Mutating an antibody Fv against the thioesterase PaaI

The target is the bacterial acyl-coenzyme A thioesterase PaaI: MEMEAQDPAQRLAERCVAAMLERDPASSGLGMRLLRVAPGEAELSMRIVPHMLNGHQNCHGGFIFTLADSAFACACNSFDRLTVGQSCTIHYIRPVTAGTVLTARARRLAEAGRSGIYDVLVLDEQEQVVATFRGQSRTVGGSMLGGE

The starting Fv, numbered sequentially along each chain: VH: DVQLQESGPSLVKPSQTLSLTCSVTGDSITSGVWSWIRKFPGNRLEYMGYVLYSGSALYNPSLKSRISITRDTSKNQYYLDLNSVTTEDTATYYCANLDLEYWGQGTLVTVSA VL: DIVLTQSPATLSVTPGNSVSLSCRASQSIGENLHWYQQKSHESPRLLIKYATELVSGIPSRFSGSGSGTDFTLSINSVETEDFGMYFCQQYQIISATFGGGTKLEIK

Predicted starting complex, target first:
Amino acid sequence: MEMEAQDPAQRLAERCVAAMLERDPASSGLGMRLLRVAPGEAELSMRIVPHMLNGHQNCHGGFIFTLADSAFACACNSFDRLTVGQSCTIHYIRPVTAGTVLTARARRLAEAGRSGIYDVLVLDEQEQVVATFRGQSRTVGGSMLGGE
Amino acid sequence: DVQLQESGPSLVKPSQTLSLTCSVTGDSITSGVWSWIRKFPGNRLEYMGYVLYSGSALYNPSLKSRISITRDTSKNQYYLDLNSVTTEDTATYYCANLDLEYWGQGTLVTVSA
Amino acid sequence: DIVLTQSPATLSVTPGNSVSLSCRASQSIGENLHWYQQKSHESPRLLIKYATELVSGIPSRFSGSGSGTDFTLSINSVETEDFGMYFCQQYQIISATFGGGTKLEIK
Repeated sequence: MEMEAQDPAQRLAERCVAAMLERDPASSGLGMRLLRVAPGEAELSMRIVPHMLNGHQNCHGGFIFTLADSAFACACNSFDRLTVGQSCTIHYIRPVTAGTVLTARARRLAEAGRSGIYDVLVLDEQEQVVATFRGQSRTVGGSMLGGE
Repeated sequence: DVQLQESGPSLVKPSQTLSLTCSVTGDSITSGVWSWIRKFPGNRLEYMGYVLYSGSALYNPSLKSRISITRDTSKNQYYLDLNSVTTEDTATYYCANLDLEYWGQGTLVTVSA
Repeated sequence: DIVLTQSPATLSVTPGNSVSLSCRASQSIGENLHWYQQKSHESPRLLIKYATELVSGIPSRFSGSGSGTDFTLSINSVETEDFGMYFCQQYQIISATFGGGTKLEIK
């Protein structure tokens, strides 16, 4: 029997990411869906649709970047501290076409003070790597939920 | 073939907890992300929330103080609990997958004194 | 939040005629707009996904068009089994939003 999660850090991550995504018209306009969240981790999906294609009928790298960046943002903001991306590096591994559903999986690799390093893998439906992404984050403020 | 079926009481009194079960057949509940939706009288649809791969749930902000979605992987079922109901919660309740392609048949729950 | 506005609220049609149903989004959603049919005492049935993709098993008299903020569901030569409610839907990341619906009824 699976019980309701009681871990305060997990519940906090869920609340923070839900609050952040509640008013995210960019991600909603691209059809992203949240599949998983945990402290320092997030998983989002996005289906590639025709307006995302370049002239070679492959998904434009900017949309792949946006998906990875959104997963990165969710992961780094899962701690109830306002956190922004400072720099990001992406490597594009495989092309994808319309109809493909991509999944971005973000996880924290390292943290020191207000700085964090996160990896995101962007995967296709066969779990083949479409892109790798590394983001450097910076915590710039306090509670995003407003405390109590 | 994935099939979903709602079950639970058809009548609930105000201030009580509405509790529903969705039974999933044709696939493992841990292989998907599963939703609850309701349709009010007057044909308005409201997405209530969903259970993630981990078994944790996310909720429509309008409901999050009253709603709980949980699952039991040994029974291949997931559940809706809606606390402190009022007559405004009278609706047909549906379970569905995340992409809203597969829906249960729906169960009408009436909240009245 | 993104609001979906459907019009008209009710559309009366004689079988054999063609109709168009409108859905407008409060901001651009690209092609991420989906159409459902719901007949009395049935669950919603997905007709069109991503604005234009006809779902397997749905009759070819149904079609979808539009992008951005303005979307149309068209039914060529309406049949008696087509009467019922029609909803548009789009995803928010942690939720979904439905339009208010259009009732298609016999004239």

All structures and binding outcomes here come from computation, not measurement.

Step 1. What does light-chain E31->R in CDR-L1 do to the starting design, our first reference? Prediction: Affinity decreases, and the mutation is dropped. The glutamate touches and hydrogen-bonds to target H51, whereas the arginine variant cannot be placed reliably. A longer, positive side chain probably suits this histidine poorly.

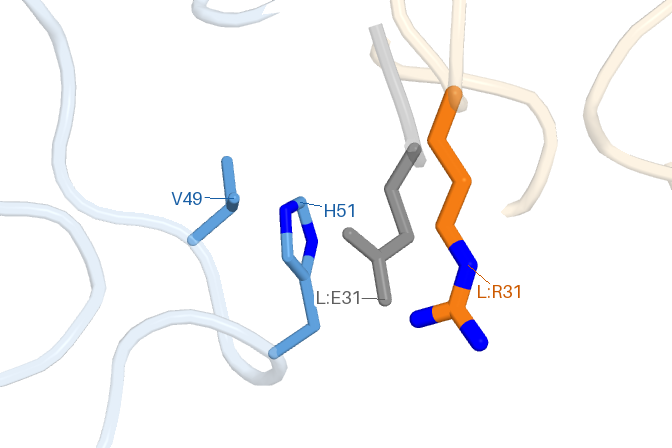
Light-chain E31->R near target V49 and H51, with the old side chain gray, the new one orange and target residues blue. Here and below, any dashes link polar atoms that lie close in one sampled model; a bond that most other predictions lack is treated as absent in the text.

Step 2. How does light-chain Q92->T in CDR-L3 fare? Prediction: It is superior by the score and becomes the reference. Both residues hydrogen-bond to target R33 through their backbone, so the contacts do not explain the gain. The compact, branched threonine may suit the loop's shape.

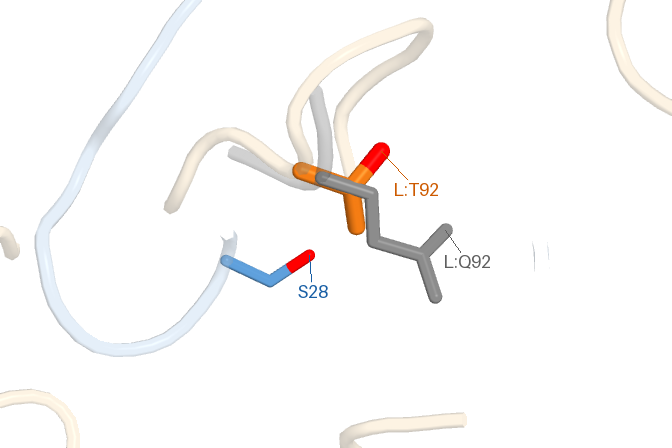
Light-chain Q92->T near target S28.

Step 3. What follows from light-chain T92->Y? Prediction: Affinity decreases sharply, so T92 stays. Threonine makes its backbone hydrogen bond to target R33, but tyrosine leaves no dependable binding arrangement. The ring may be too bulky here.

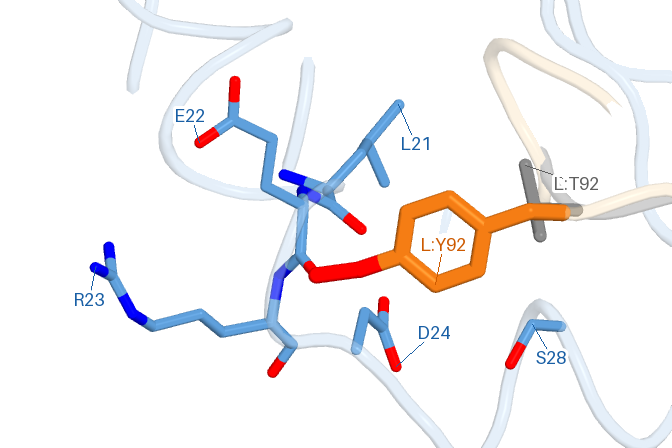
Light-chain T92->Y with target L21, E22, R23, D24 and S28.

Step 4. What is the effect of heavy-chain L98->F + light-chain Y91->F? Prediction: Affinity increases, and both mutations are kept. In CDR-H3, F98 retains leucine's contact with target R33, adds a backbone hydrogen bond to it and reaches target L35. In CDR-L3, F91 lies against R33 as tyrosine did. A few contacts disappear, including light-chain N32's hydrogen bond to the target G29 backbone. Aromatic rings plausibly suit arginine's flat guanidinium group, though neither mutation can be credited alone.

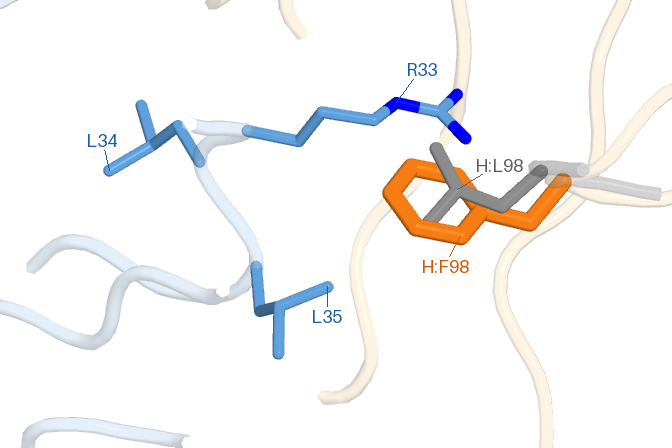
Heavy-chain L98->F beside target R33, L34 and L35.

Step 5. How does heavy-chain S56->R in CDR-H2 compare? Prediction: It is far inferior by the score and is discarded. Serine touches and hydrogen-bonds to target E14. Arginine could in principle pair with that acid, yet its variant has no trustworthy placement, perhaps because the site needs a short side chain.

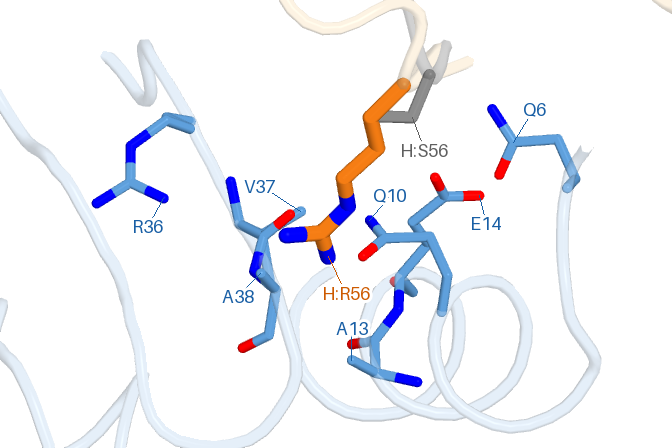
Heavy-chain S56->R, laid onto the earlier design's pose, with target Q10, E14, R36 and V37 among the residues drawn.

Step 6. What happens with light-chain I93->P in CDR-L3? Prediction: Affinity increases greatly, giving a new reference. Like isoleucine, proline nestles against target L21, S27 and M32 and forms a backbone-to-backbone hydrogen bond with L34. It stops resting on target R33 and L34 and picks up S28. Its ring restricts the backbone, which may hold the loop in a shape that fits.

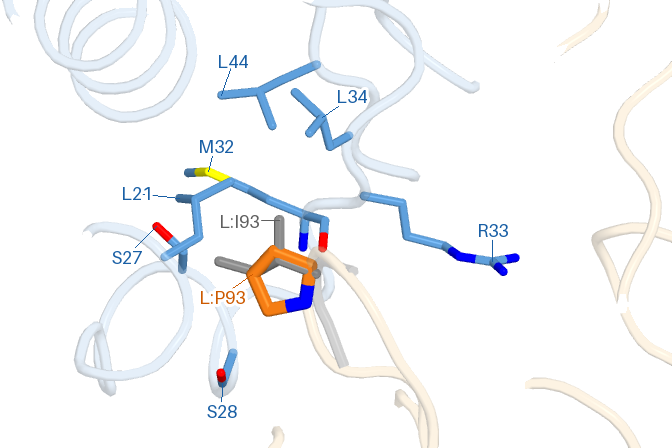
Light-chain I93->P among target L21, S27, S28, M32, R33 and L34.

Step 7. Where does light-chain I94->Y, next along the loop, leave the design? Prediction: Affinity decreases, and I94 is retained. Isoleucine covers a nonpolar patch of target A18, L21 and L34. Tyrosine keeps the first two, hydrogen-bonds to the A18 backbone and reaches target E22, but loses L34. The extra bond apparently does not make up for the poorer hydrophobic fit.

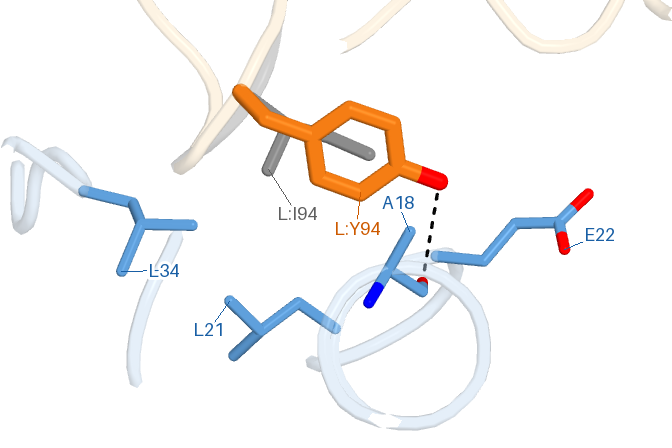
Light-chain I94->Y with target A18, L21, E22 and L34.

Step 8. And light-chain I94->L? Prediction: Affinity is essentially unchanged, and the reference keeps I94. Leucine touches the same target A18, L21 and L34, suggesting that the patch accepts either branching pattern in an aliphatic side chain of this size.

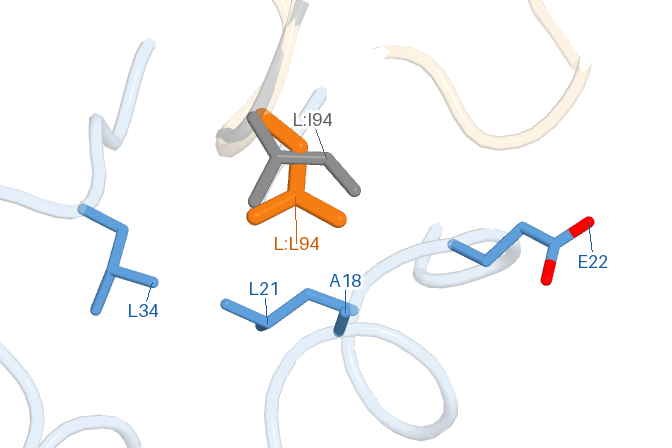
Light-chain I94->L with target A18, L21, E22 and L34.

Step 9. What comes of heavy-chain G55->S + light-chain Y50->W + light-chain F91->D? Prediction: The combination is much inferior by the score and is set aside. Heavy-chain position 55 has no lasting target contact either way, and W50 in CDR-L2 meets target R47 and V49 as tyrosine did. D91 gains a salt bridge with target R33. Elsewhere, new backbone hydrogen bonds appear, but light-chain I2 and Q27 lose target S28 and P25, and light-chain D1 approaches the like-charged target E22. Losing the ring at 91 may hurt, although the mutations' effects cannot be separated.

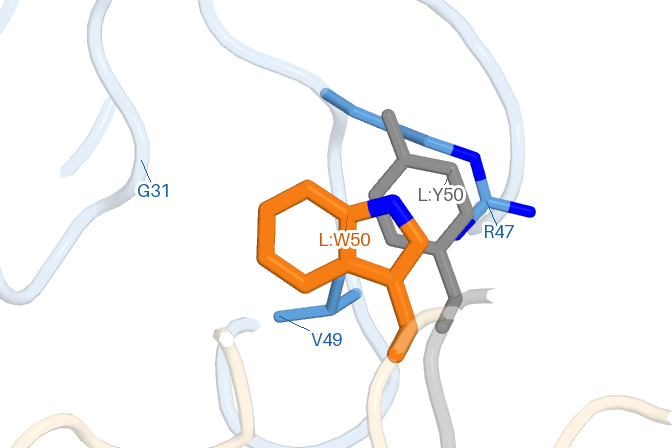
Light-chain Y50->W near target G31, R47 and V49.

Step 10. How does the design respond to light-chain N32->D in CDR-L1? Prediction: Affinity decreases steeply, so N32 remains. Asparagine only grazes target G29, L30, G31 and V49, and aspartate only grazes S28 and G31. Light-chain I2 also loses target S28, and light-chain E31 loses target P50. Aspartate cannot donate a side-chain hydrogen bond, and its charge may be unwelcome near backbone carbonyls.

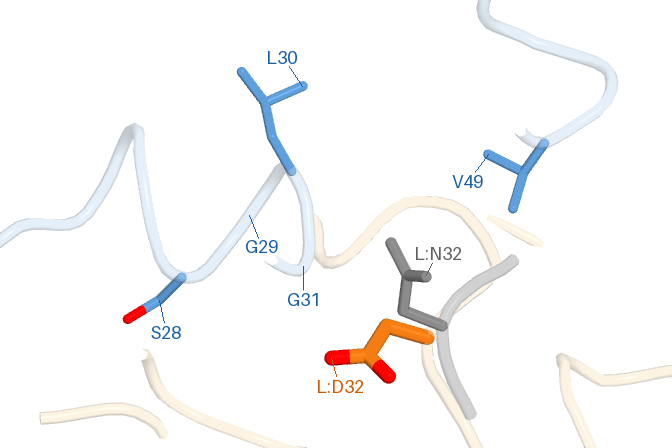
Light-chain N32->D with target S28, G29, L30, G31 and V49.

Step 11. What about light-chain E31->H + light-chain P93->L? Prediction: A large decrease in affinity rules the pair out. In the reference, E31 lies against target V49, P50 and H51 and hydrogen-bonds to H51, while P93 sits against target L21, S27, S28 and M32. The variant yields no reliable complex. Losing the acid, the rigid ring or both could be responsible.

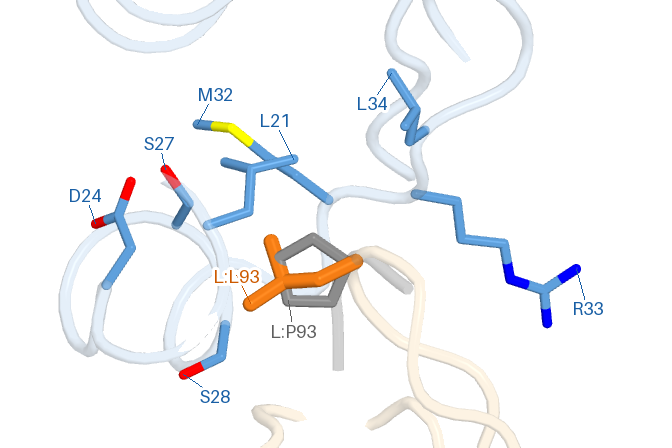
Light-chain P93->L among target L21, S27, S28, M32, R33 and L34.

Step 12. What does light-chain F91->E do? Prediction: By the score it is far inferior, and F91 stays. Glutamate still touches target R33 but forms no salt bridge. Light-chain N32 and T92 gain hydrogen bonds, while heavy-chain F98 loses its bond to R33 and light-chain I2 and Q27 lose target S28 and P25. Together with step 9, this suggests that a ring serves better than an opposite charge here.

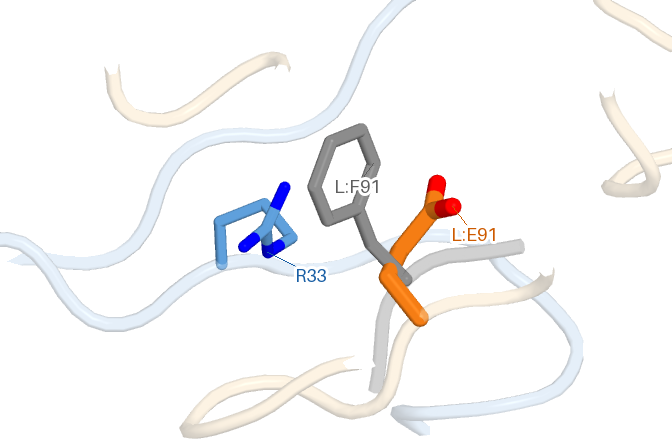
Light-chain F91->E beside target R33.

Step 13. How does heavy-chain S54->A in CDR-H2 turn out? Prediction: Affinity holds about level, and the mutation is not adopted. Serine has no persistent target contact, whereas alanine meets target R36, and light-chain I94 now reaches target E22. These added contacts seem to be worth little.

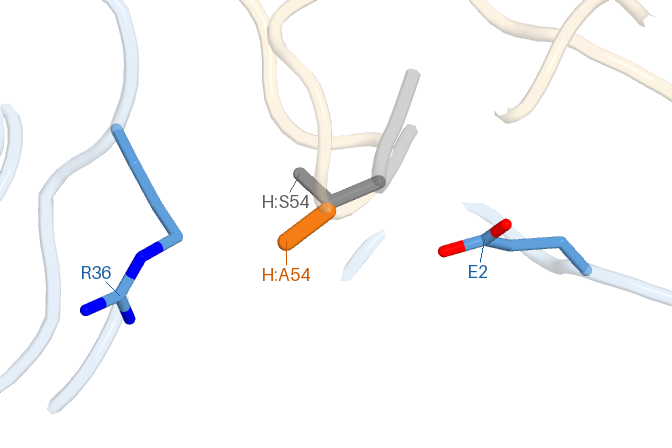
Heavy-chain S54->A near target E2 and R36.

Step 14. What results from light-chain N32->D + light-chain Y50->N? Prediction: Affinity decreases markedly, and neither is kept. D32 lacks even asparagine's faint contacts, and the smaller N50 holds target R47 but loses V49. Light-chain E31 also loses a hydrogen bond to target H51, and light-chain I2 and Q27 again let go. Since N32->D alone is very costly, the share due to Y50->N is unclear.

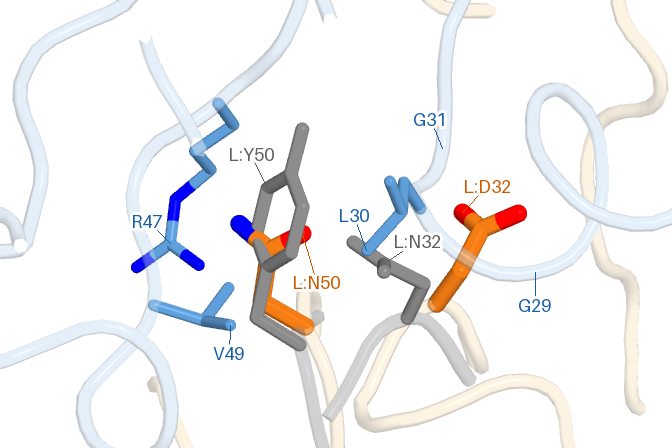
Light-chain N32->D + Y50->N with target G29, L30, G31, R47 and V49.

Step 15. How does heavy-chain L58->I + light-chain G30->N + light-chain S95->T fare? Prediction: This set is superior by the score and becomes the reference. I58 in CDR-H2 rests on target L34 as leucine did, and position 95 in CDR-L3 stays without a steady contact. In CDR-L1, N30 lies against target H51, which glycine only brushed. Light-chain N32 regains its hydrogen bond to the target G29 backbone, and light-chain I94 reaches target E22. A closer CDR-L1 fit may help, but no mutation is tested separately.

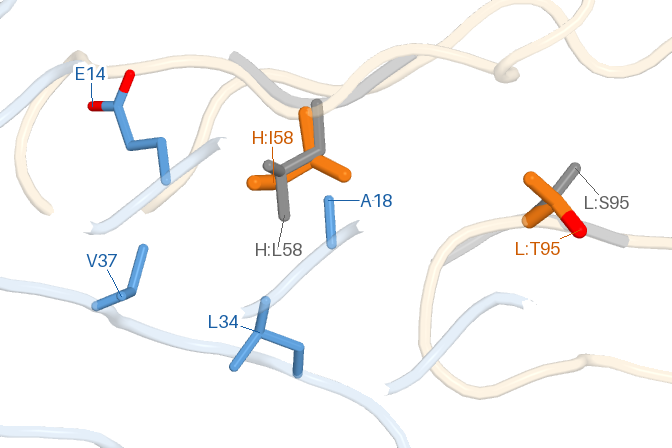
Heavy-chain L58->I + light-chain S95->T with target E14, A18, L34 and V37.

Step 16. What is the effect of light-chain E31->N? Prediction: Affinity decreases greatly, so E31 is retained. Glutamate spans target V49, P50 and H51 and hydrogen-bonds to the H51 backbone, while the shorter, neutral asparagine touches only V49. With the arginine and histidine variants, this suggests that the site needs glutamate's reach, its charge or both.

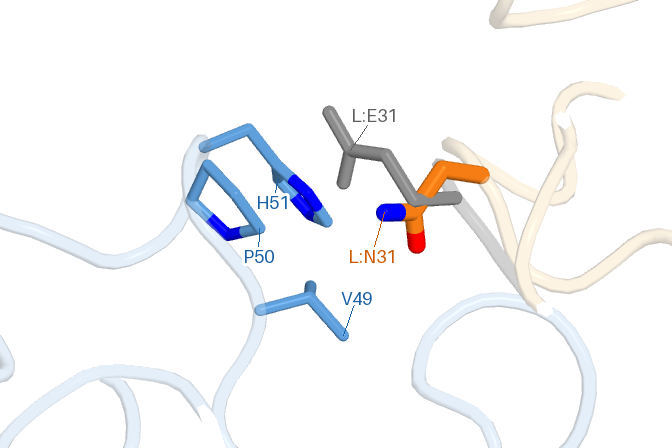
Light-chain E31->N with target V49, P50 and H51.

The best design overall comes from step 15 and is far superior to the start by the score, with a confidently predicted interface. It carries heavy-chain L58->I + L98->F and light-chain G30->N + Y91->F + Q92->T + I93->P + S95->T.

Its sequence is: VH: DVQLQESGPSLVKPSQTLSLTCSVTGDSITSGVWSWIRKFPGNRLEYMGYVLYSGSAIYNPSLKSRISITRDTSKNQYYLDLNSVTTEDTATYYCANFDLEYWGQGTLVTVSA VL: DIVLTQSPATLSVTPGNSVSLSCRASQSINENLHWYQQKSHESPRLLIKYATELVSGIPSRFSGSGSGTDFTLSINSVETEDFGMYFCQQFTPITATFGGGTKLEIK

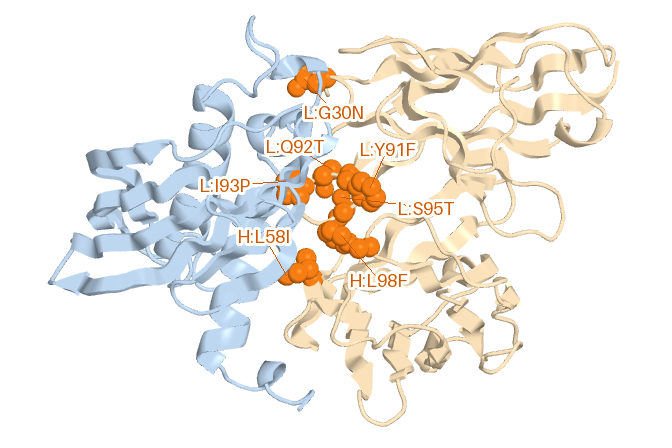
The whole final complex, with the target pale blue, the binder pale orange and side chains that differ from the start as orange spheres.

The predictions favor a binder that grips the target strand from R33 to L35. Aromatic rings at heavy-chain 98 and light-chain 91 meet R33, with heavy-chain D99 supplying a salt bridge. Heavy-chain Y50 and light-chain P93 hydrogen-bond to the L34 backbone, while heavy-chain L52, Y53 and I58 cover L35 and L34. In CDR-L3, the favored pattern is compact threonine at 92, rigid proline at 93 and isoleucine or leucine at 94, against target A18, L21 and L34.

Around that core, the predictions favor light-chain E31 at target V49 to H51, neutral light-chain N32 by the target G29 backbone and small, polar heavy-chain S56 at target E14. Light-chain Y50 and E53 meet target R47, though their individual value is untested. The changes to avoid are acids at light-chain 32 or 91, tyrosine at light-chain 92 or 94, arginine at heavy-chain 56 and the tested replacements of light-chain E31. An opposite charge nearby on the target is not enough to raise predicted affinity when the side chain's size and shape also change.